# Minibinder design against accessory Sec system protein Asp3

The target is accessory Sec system protein Asp3 from the Terrabacteria group, possibly a single domain of it.

Target sequence: MSRASWTVFWNEYSSDTYLYGSQIDYEAKNNVHFKNELMPPGTIIKQWYSLTNYQAQRIEPSLPIIDGESKYRIKVNVETPDERGYLIRLVFLDRYEREAGDFTVRGKEAEFSCPLKTYSYRMQLINAGMKEFIFHSVIIEEI

Starting binder sequence: SKEEKEKNERLFRFHMKVLKLMQNLQHNPEVSMEFIKEIMRIFKEEPKLGYLAGDFLEIAKKKLSKGRFEEVRKELKKIFDKAMQ

The two are predicted to dock like this:
Amino acid sequence: MSRASWTVFWNEYSSDTYLYGSQIDYEAKNNVHFKNELMPPGTIIKQWYSLTNYQAQRIEPSLPIIDGESKYRIKVNVETPDERGYLIRLVFLDRYEREAGDFTVRGKEAEFSCPLKTYSYRMQLINAGMKEFIFHSVIIEEI
Amino acid sequence: SKEEKEKNERLFRFHMKVLKLMQNLQHNPEVSMEFIKEIMRIFKEEPKLGYLAGDFLEIAKKKLSKGRFEEVRKELKKIFDKAMQ
Repeated sequence: MSRASWTVFWNEYSSDTYLYGSQIDYEAKNNVHFKNELMPPGTIIKQWYSLTNYQAQRIEPSLPIIDGESKYRIKVNVETPDERGYLIRLVFLDRYEREAGDFTVRGKEAEFSCPLKTYSYRMQLINAGMKEFIFHSVIIEEI
Repeated sequence: SKEEKEKNERLFRFHMKVLKLMQNLQHNPEVSMEFIKEIMRIFKEEPKLGYLAGDFLEIAKKKLSKGRFEEVRKELKKIFDKAMQ
């Protein structure tokens, strides 16, 4: 089977962005400048969603659908002076939207799999001390 | 029953594979007949997933030429007709 690769961008029309005190410049979909000196550590800066019932909800998903029988690589393209100032966290959900597991990316690249009962998931960009960054993309690929 | 639960879990895993492949087909700028062939193979192996066939054909209609779409539609019908025998 050909391996699938999906590039995740910062969608400026998403409602799941932390806006309180934030300065955001949407120069391009792959070049979003974010600055906020007032964020507490642990703040979810932005969240992306997968949707497995796309047509019934008529919402275009921002994350690829994944299954528990495959293995994936995630690549994080974020520029910041403080490379330890953020985390990428994946939260895997069962069909009842209950947490079935999670995975935290420690750096720019990692391999992961999800629990077999995973129905959908969220990706969270979490503040861990950074005050300014440029978001380019996150790449999720099946390996 | 235990046997029924195992059948439902198998259906769930195949359901997720079909959904993943349909999304890949829909969002790939180039049409991959490999994705279409794998979806068709899964429908042949598990015809109970036929409730996804409408969504699959809607995507295929948008991605394929009229002639290729009709070939896929005809082959899918053969798969489900054979499963009903």

All structures and binding changes described here are computational predictions, not experimental observations.

## Mutant 1

K17E/N24Q/E34I/D55Q sharply lowered predicted affinity. In the parent sequence, Lys17 on helix 1 formed a salt bridge with the target's Glu69, and Glu34 on helix 2 hydrogen-bonded to the target's Ser2. The mutant could not be placed reliably. Charge repulsion at 17 and the loss of a polar group at 34 were both plausible causes.

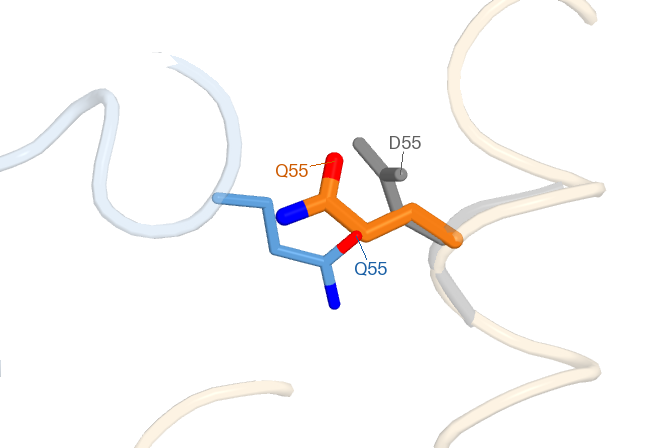
D55Q near target Gln55, overlaid on the parent pose, with the old side chain gray, the new one orange and target residues blue. Each close-up shows one of several predicted models, with close polar atoms joined by dashes; a bond that most other predictions lack is treated as absent in the text.

## Mutant 2

L19I/E34N gave a much poorer predicted binder. Leu19 on helix 1 had rested against the target's Thr52 and Ile65. Isoleucine branches closer to the backbone and may have fitted badly, while asparagine removed the charge beside the target's Ser2. With no dependable bound model, the effects could not be separated.

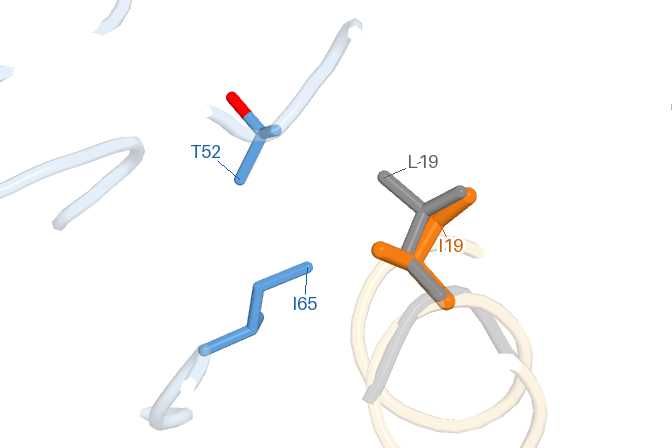
L19I with target Thr52 and Ile65, overlaid on the parent pose.

## Mutant 3

With F12R/R13K/K20A/L21Y, predicted affinity fell steeply. The binder's Phe12 had lain against target Lys117 and Tyr119, and its Arg13 had paired with target Glu69. Binder Lys20 had bridged target Asp67 and Glu142 and hydrogen-bonded to Ser70, none of which alanine can do. The mutant's placement was uncertain.

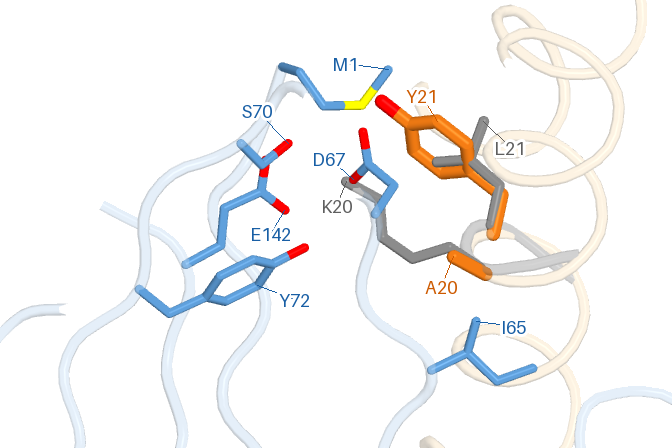
K20A/L21Y with target Met1, Ile65, Asp67, Ser70 and Glu142, overlaid on the parent pose.

## Mutant 4

The modelled interface deteriorated badly with M16T/K20R/Q23F, and no clear binding mode remained. On helix 1, Met16 had covered target Thr52 and Tyr119, while Gln23 had hydrogen-bonded to the backbone of target Ile65. Threonine has less reach, and phenylalanine cannot make that bond. Arginine kept the charge at 20 but changed its shape.

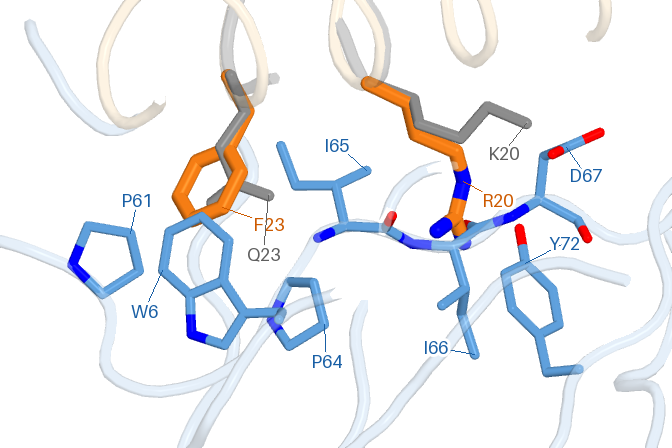
K20R/Q23F with target Trp6, Pro64, Ile65 and Asp67, overlaid on the parent pose.

## Mutant 5

M22L/E30N/D55I/V72I had far lower predicted affinity. The binder's Asp55 on helix 3 had only grazed the target's Gln55, and the other swapped residues had made no lasting contact. The contacts did not explain why a credible bound model was lost.

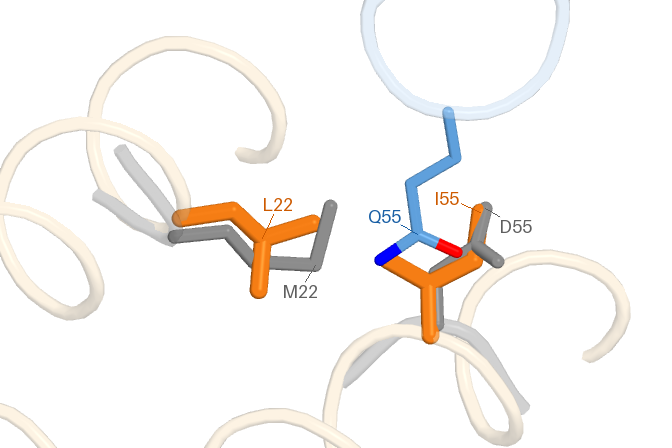
D55I/M22L near target Gln55, overlaid on the parent pose.

## Mutant 6

Predicted affinity decreased greatly with M16Y/E38M/E58S, leaving the binding mode unresolved. A rigid tyrosine may not have fitted where the binder's flexible Met16 met target Thr52 and Tyr119. However, binder Glu38, which had touched target Met1, changed too, as did the noncontacting Glu58.

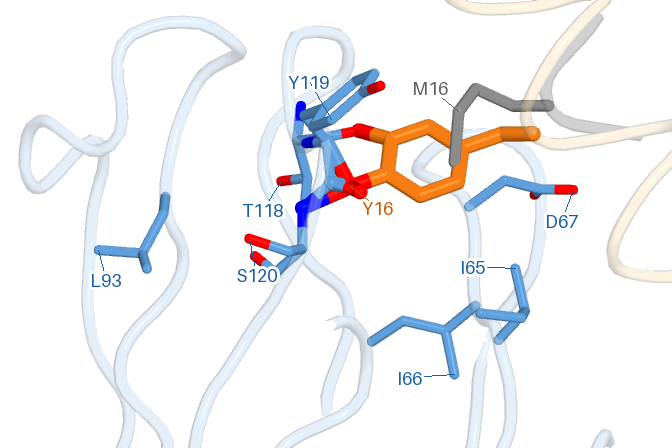
M16Y with target Ile65, Asp67, Thr118 and Tyr119.

## Mutant 7

L21Y/N24M raised predicted affinity. On helix 1, Leu21 and Asn24 had only brushed the target's Met1 and Ala4. Tyr21 now packed against Met1, and Met24 against Ala4 and Trp6. Binder Gln23 also reached target Pro61, although binder Glu34 lost its bond to the backbone of target Ser2.

The larger side chains probably filled spare room along the target's N-terminal segment. L21Y had also appeared in mutant 3, which suggests that the accompanying swaps mattered. This mutant became the parent sequence.

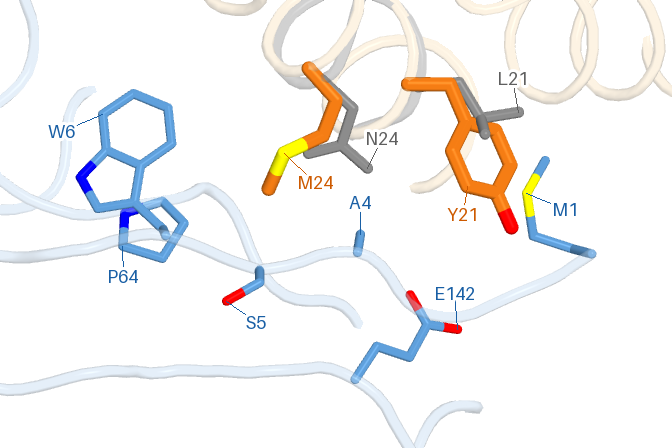
N24M/L21Y with target Met1, Ala4 and Trp6.

## Mutant 8

Y21W/H27R was a poorer predicted binder than its parent. Trp21 did not keep the tyrosine's contact with target Met1. At the end of helix 1, Arg27 lay against target Trp6, as histidine had, and added a bond to the backbone of target Pro61. Binder Gln23, however, lost its packing on both those residues. The lost packing apparently outweighed the new bond.

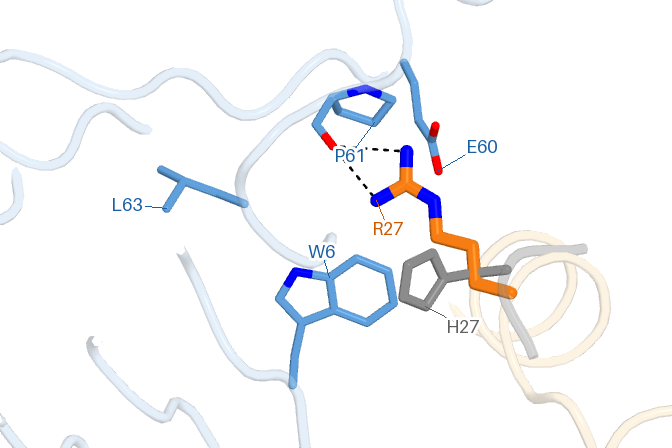
H27R with target Trp6, Glu60, Pro61 and Leu63.

## Mutant 9

The modelled interface improved with E34D/F35V/I36V/D55P. On helix 2, Glu34 had been packing against target Met1, whereas the shorter Asp34 also hydrogen-bonded to the side chain and backbone of target Ser2. Val35 gave up most of the phenylalanine's contact with Met1, and Val36 stayed off the interface. Pro55 touched target Tyr54, as aspartate had.

Binder Met24 and Ser32 also engaged target Ser2, and binder His27 reached target Pro61. Smaller side chains may have let the target's N-terminus settle closer. All four swaps entered the parent sequence.

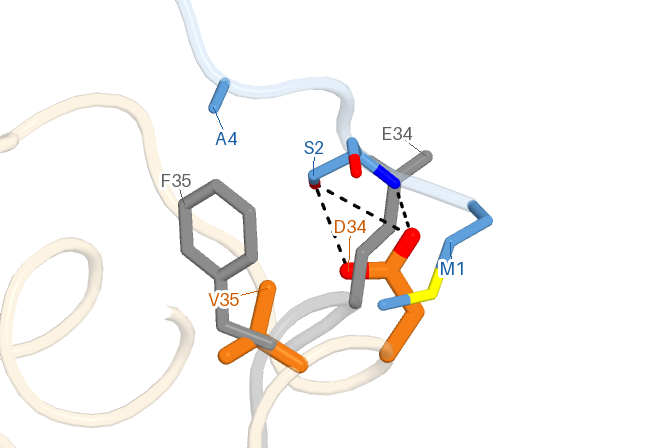
E34D/F35V with target Met1, Ser2 and Ala4.

## Mutant 10

K17R/K20L/Y21L/P55I caused a large fall in predicted affinity, with no trustworthy complex. Leucine at 20 could not replace the lysine's salt bridges to target Asp67 and Glu142, a likely cost. The mutant also changed the binder's other partner for Asp67, Lys17, along with the residues packing on target Met1 and Tyr54.

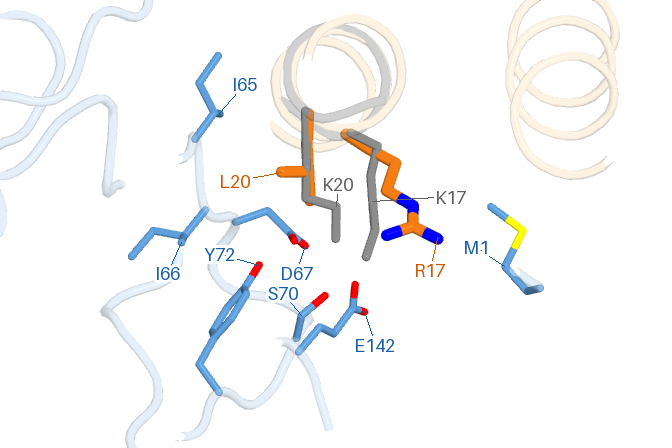
K20L/K17R with target Ile65, Asp67, Ser70 and Glu142, overlaid on the parent pose.

## Mutant 11

For K20R/D34W, predicted affinity was much lower. Arginine's broad tip may not have suited the spot that binder Lys20 occupied among target Asp67, Ser70 and Glu142. Tryptophan also replaced the small binder carboxylate that had held target Ser2. Either could explain the mutant's uncertain placement.

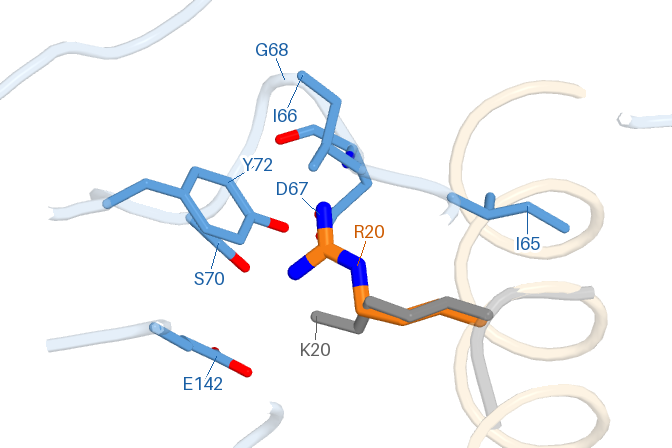
K20R with target Ile65, Asp67, Ser70 and Glu142, overlaid on the parent pose.

## Mutant 12

Q26H/D34E/V35E/K48G decreased predicted affinity. Binder Glu34 still touched target Ser2 but lacked the aspartate's hydrogen bonds, while Glu35 only skimmed it. His26 and Gly48 made no lasting contact. Binder Gln23 gained a bond to the backbone of target Leu63, but binder Leu19, Met24 and His27 all lost packing. A looser hold on the target's N-terminus probably contributed.

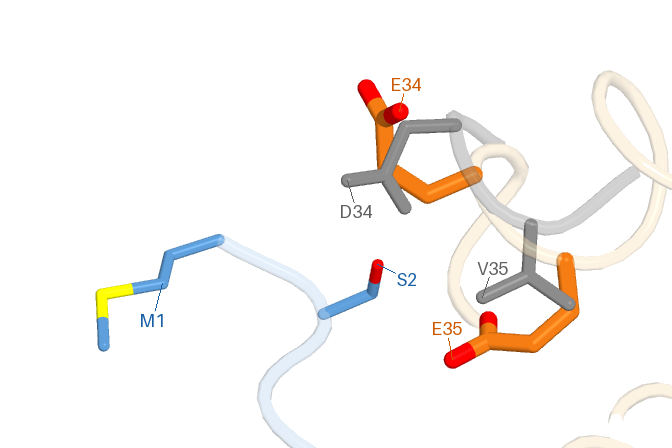
D34E/V35E with target Met1 and Ser2.

## Mutant 13

M16R/Y21M/D34Y/L52Y made a far poorer predicted binder, without a dependable bound model. Arginine put a charge where binder Met16 had packed on target Thr52 and Tyr119, and tyrosine replaced the carboxylate beside target Ser2. The binder residues resting on target Met1 and Tyr54 changed as well, so no single cause could be assigned.

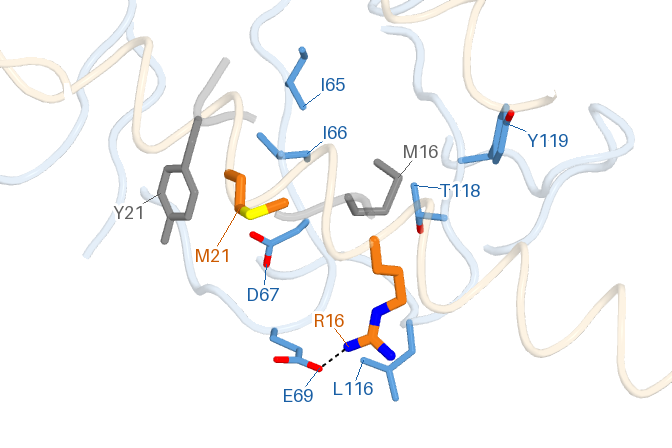
M16R/Y21M with target Ile65, Asp67, Glu69 and Tyr119.

## Mutant 14

Predicted affinity fell with K17L/L52M/I59A. Binder Leu17 still touched target Asp67, but the lysine's salt bridge to it and hydrogen bond to target Ser70 were gone. On helix 3, Met52 lost the leucine's contact with target Tyr54, and Ala59 lost a faint one with target Gln57. Binder Leu19 and His27 also lost packing. A hydrocarbon side chain probably suited the acidic loop poorly.

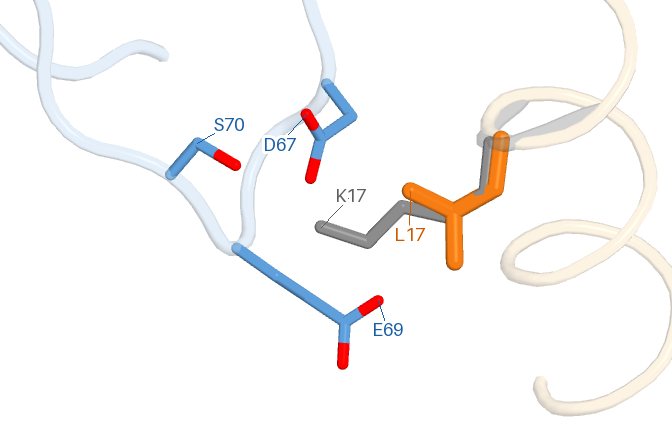
K17L with target Asp67, Glu69 and Ser70.

## Mutant 15

K20R/Q23Y markedly worsened the modelled interface, and the binder's position became uncertain. Its Gln23 had fitted against target Trp6, Pro64 and Ile65 while bonding to the Ile65 backbone, a role a bulky ring would struggle to fill. Arg20 again arrived with another swap, so its own effect remained unknown.

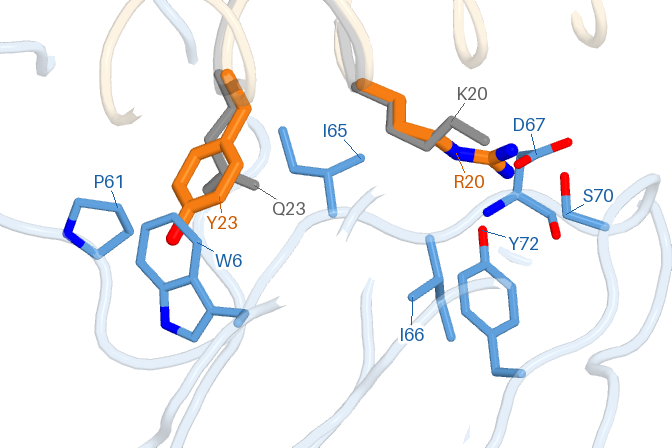
Q23Y/K20R with target Trp6, Ile65, Asp67 and Ser70, overlaid on the parent pose.

## Mutant 16

With Q26D/K61E/E75K, predicted affinity rose. Near the end of helix 1, Gln26 had only grazed target Gln57, whereas Asp26 hydrogen-bonded to target Tyr54. Binder Gln23 and His27 now packed on that tyrosine while Leu19 left it, and Gln23 also bonded to the backbone of target Leu63.

A carboxylate is a good partner for a tyrosine hydroxyl, making Asp26 the likeliest contributor. The charge reversals on helices 3 and 4 made no lasting target contact but could have acted indirectly. All three swaps were carried into the parent sequence.

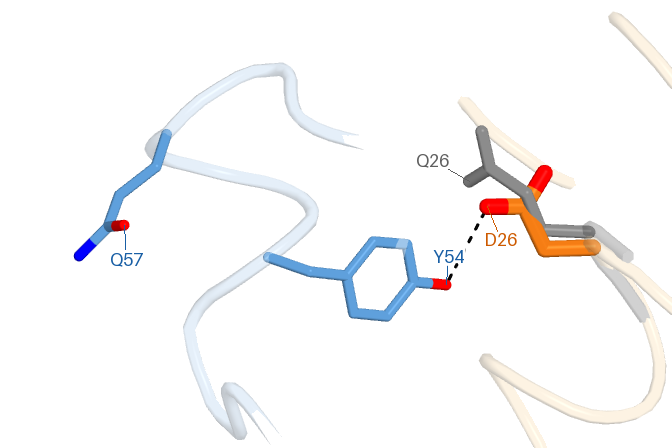
Q26D with target Tyr54 and Gln57.

## Mutant 17

K5E/P29K/D34E/K75E lowered predicted affinity. Of these binder positions, only 34 touched the target. Glutamate kept the hydrogen bonds to target Ser2 but lost the aspartate's packing on it and its bond to the Met1 backbone. Binder Met24 slipped off target Ser2 and Arg3, and binder Lys17 lost its salt bridge to target Glu69. As in mutant 12, the longer acid seemed to hold the N-terminus less snugly.

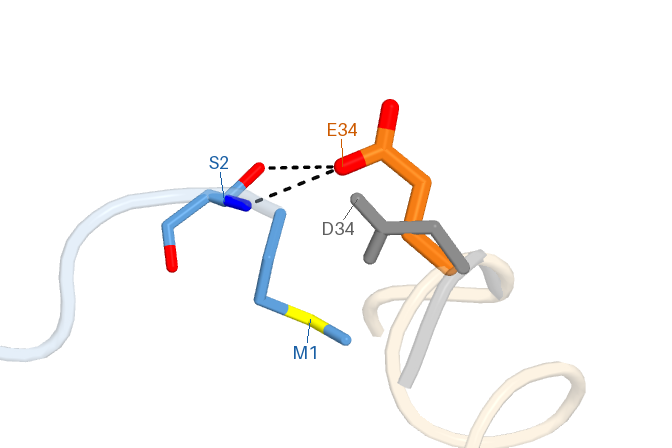
D34E with target Met1 and Ser2.

## Mutant 18

L19W/M22F/H27W/N28E greatly decreased predicted affinity. Binder Leu19 had rested on target Ile65, while binder His27 had nestled among target Trp6, Tyr54 and Pro61 and bonded to Glu60. The other swapped residues had made only glancing contact. The larger rings may have crowded this surface, though no reliable complex was available to show it.

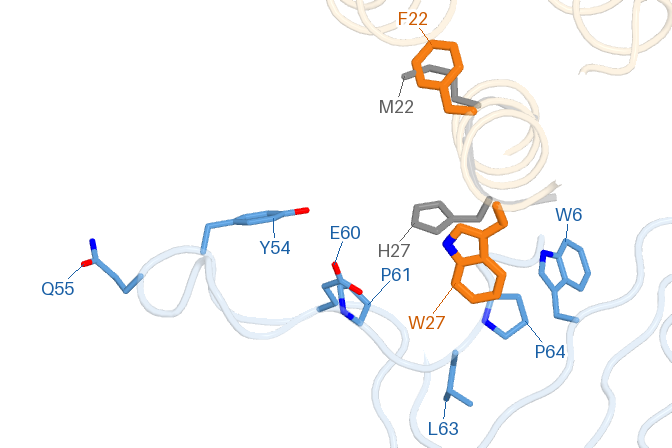
H27W/M22F with target Trp6, Tyr54, Gln55, Glu60 and Pro61.

## Mutant 19

Predicted affinity was far lower for F12L/K17M/D34N, and the binding mode was unresolved. Binder Phe12 had spread across target Arg95, Lys117, Thr118 and Tyr119, a patch that leucine would probably cover less well. Methionine at 17 could not form salt bridges with target Asp67 and Glu69, and asparagine removed the charge beside target Met1 and Ser2.

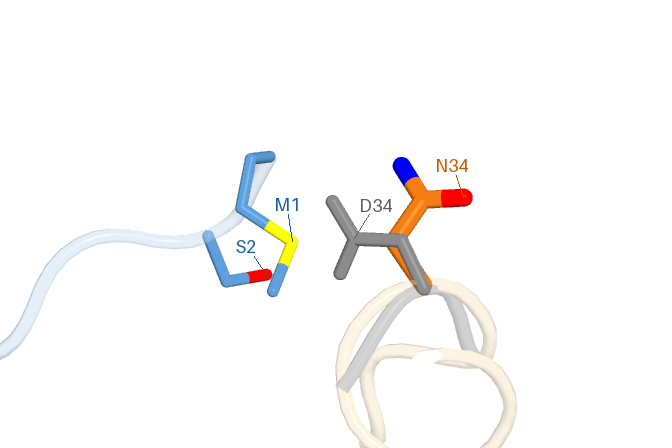
D34N with target Met1 and Ser2, overlaid on the parent pose.

## What the predictions favor

The best design was mutant 16, a far better predicted binder than the starting sequence, with a confidently modelled interface. It carried L21Y/N24M/Q26D/E34D/F35V/I36V/D55P/K61E/E75K.

Final binder sequence: SKEEKEKNERLFRFHMKVLKYMQMLDHNPEVSMDVVKEIMRIFKEEPKLGYLAGPFLEIAEKKLSKGRFEEVRKKLKKIFDKAMQ

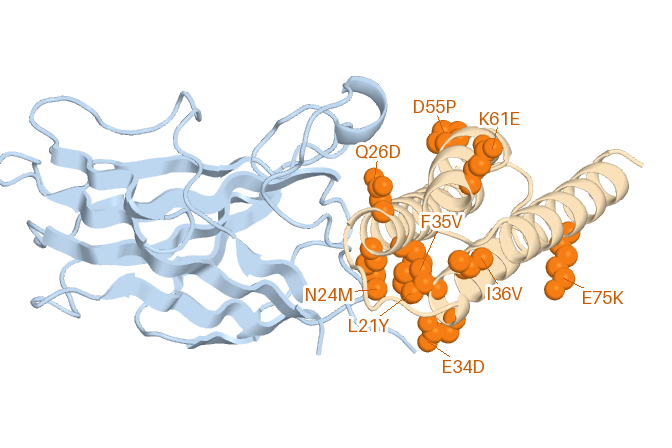
The final complex, with the target pale blue, the binder pale orange and side chains that differ from the start as orange spheres.

Swaps were always tested in groups, so preferences at single positions are inferences. Helix 1 carried most of the interface. The predictions favor positive charge at binder positions 13, 17 and 20, facing the target's Asp67, Glu69 and Glu142. Every mutant that replaced Lys20 had much lower predicted affinity, even with arginine there.

They also favor nonpolar Phe12, Met16 and Leu19 on the binder, against the target surface around Tyr119 and Ile65. Further along, binder Gln23 and His27 combined packing near target Trp6 and Tyr54 with hydrogen bonds, and Asp26 supplied an acceptor for Tyr54. Helix 3 added peripheral contacts with target Gln55 and Arg58.

At the target's N-terminus, the predictions favor binder Tyr21 and Met24 for packing, with Ser32 and a short acid, Asp34, for hydrogen bonds. They argue against removing the positive charges at 17 and 20, placing larger rings at 16, 19, 23 or 27, and lengthening or neutralizing Asp34.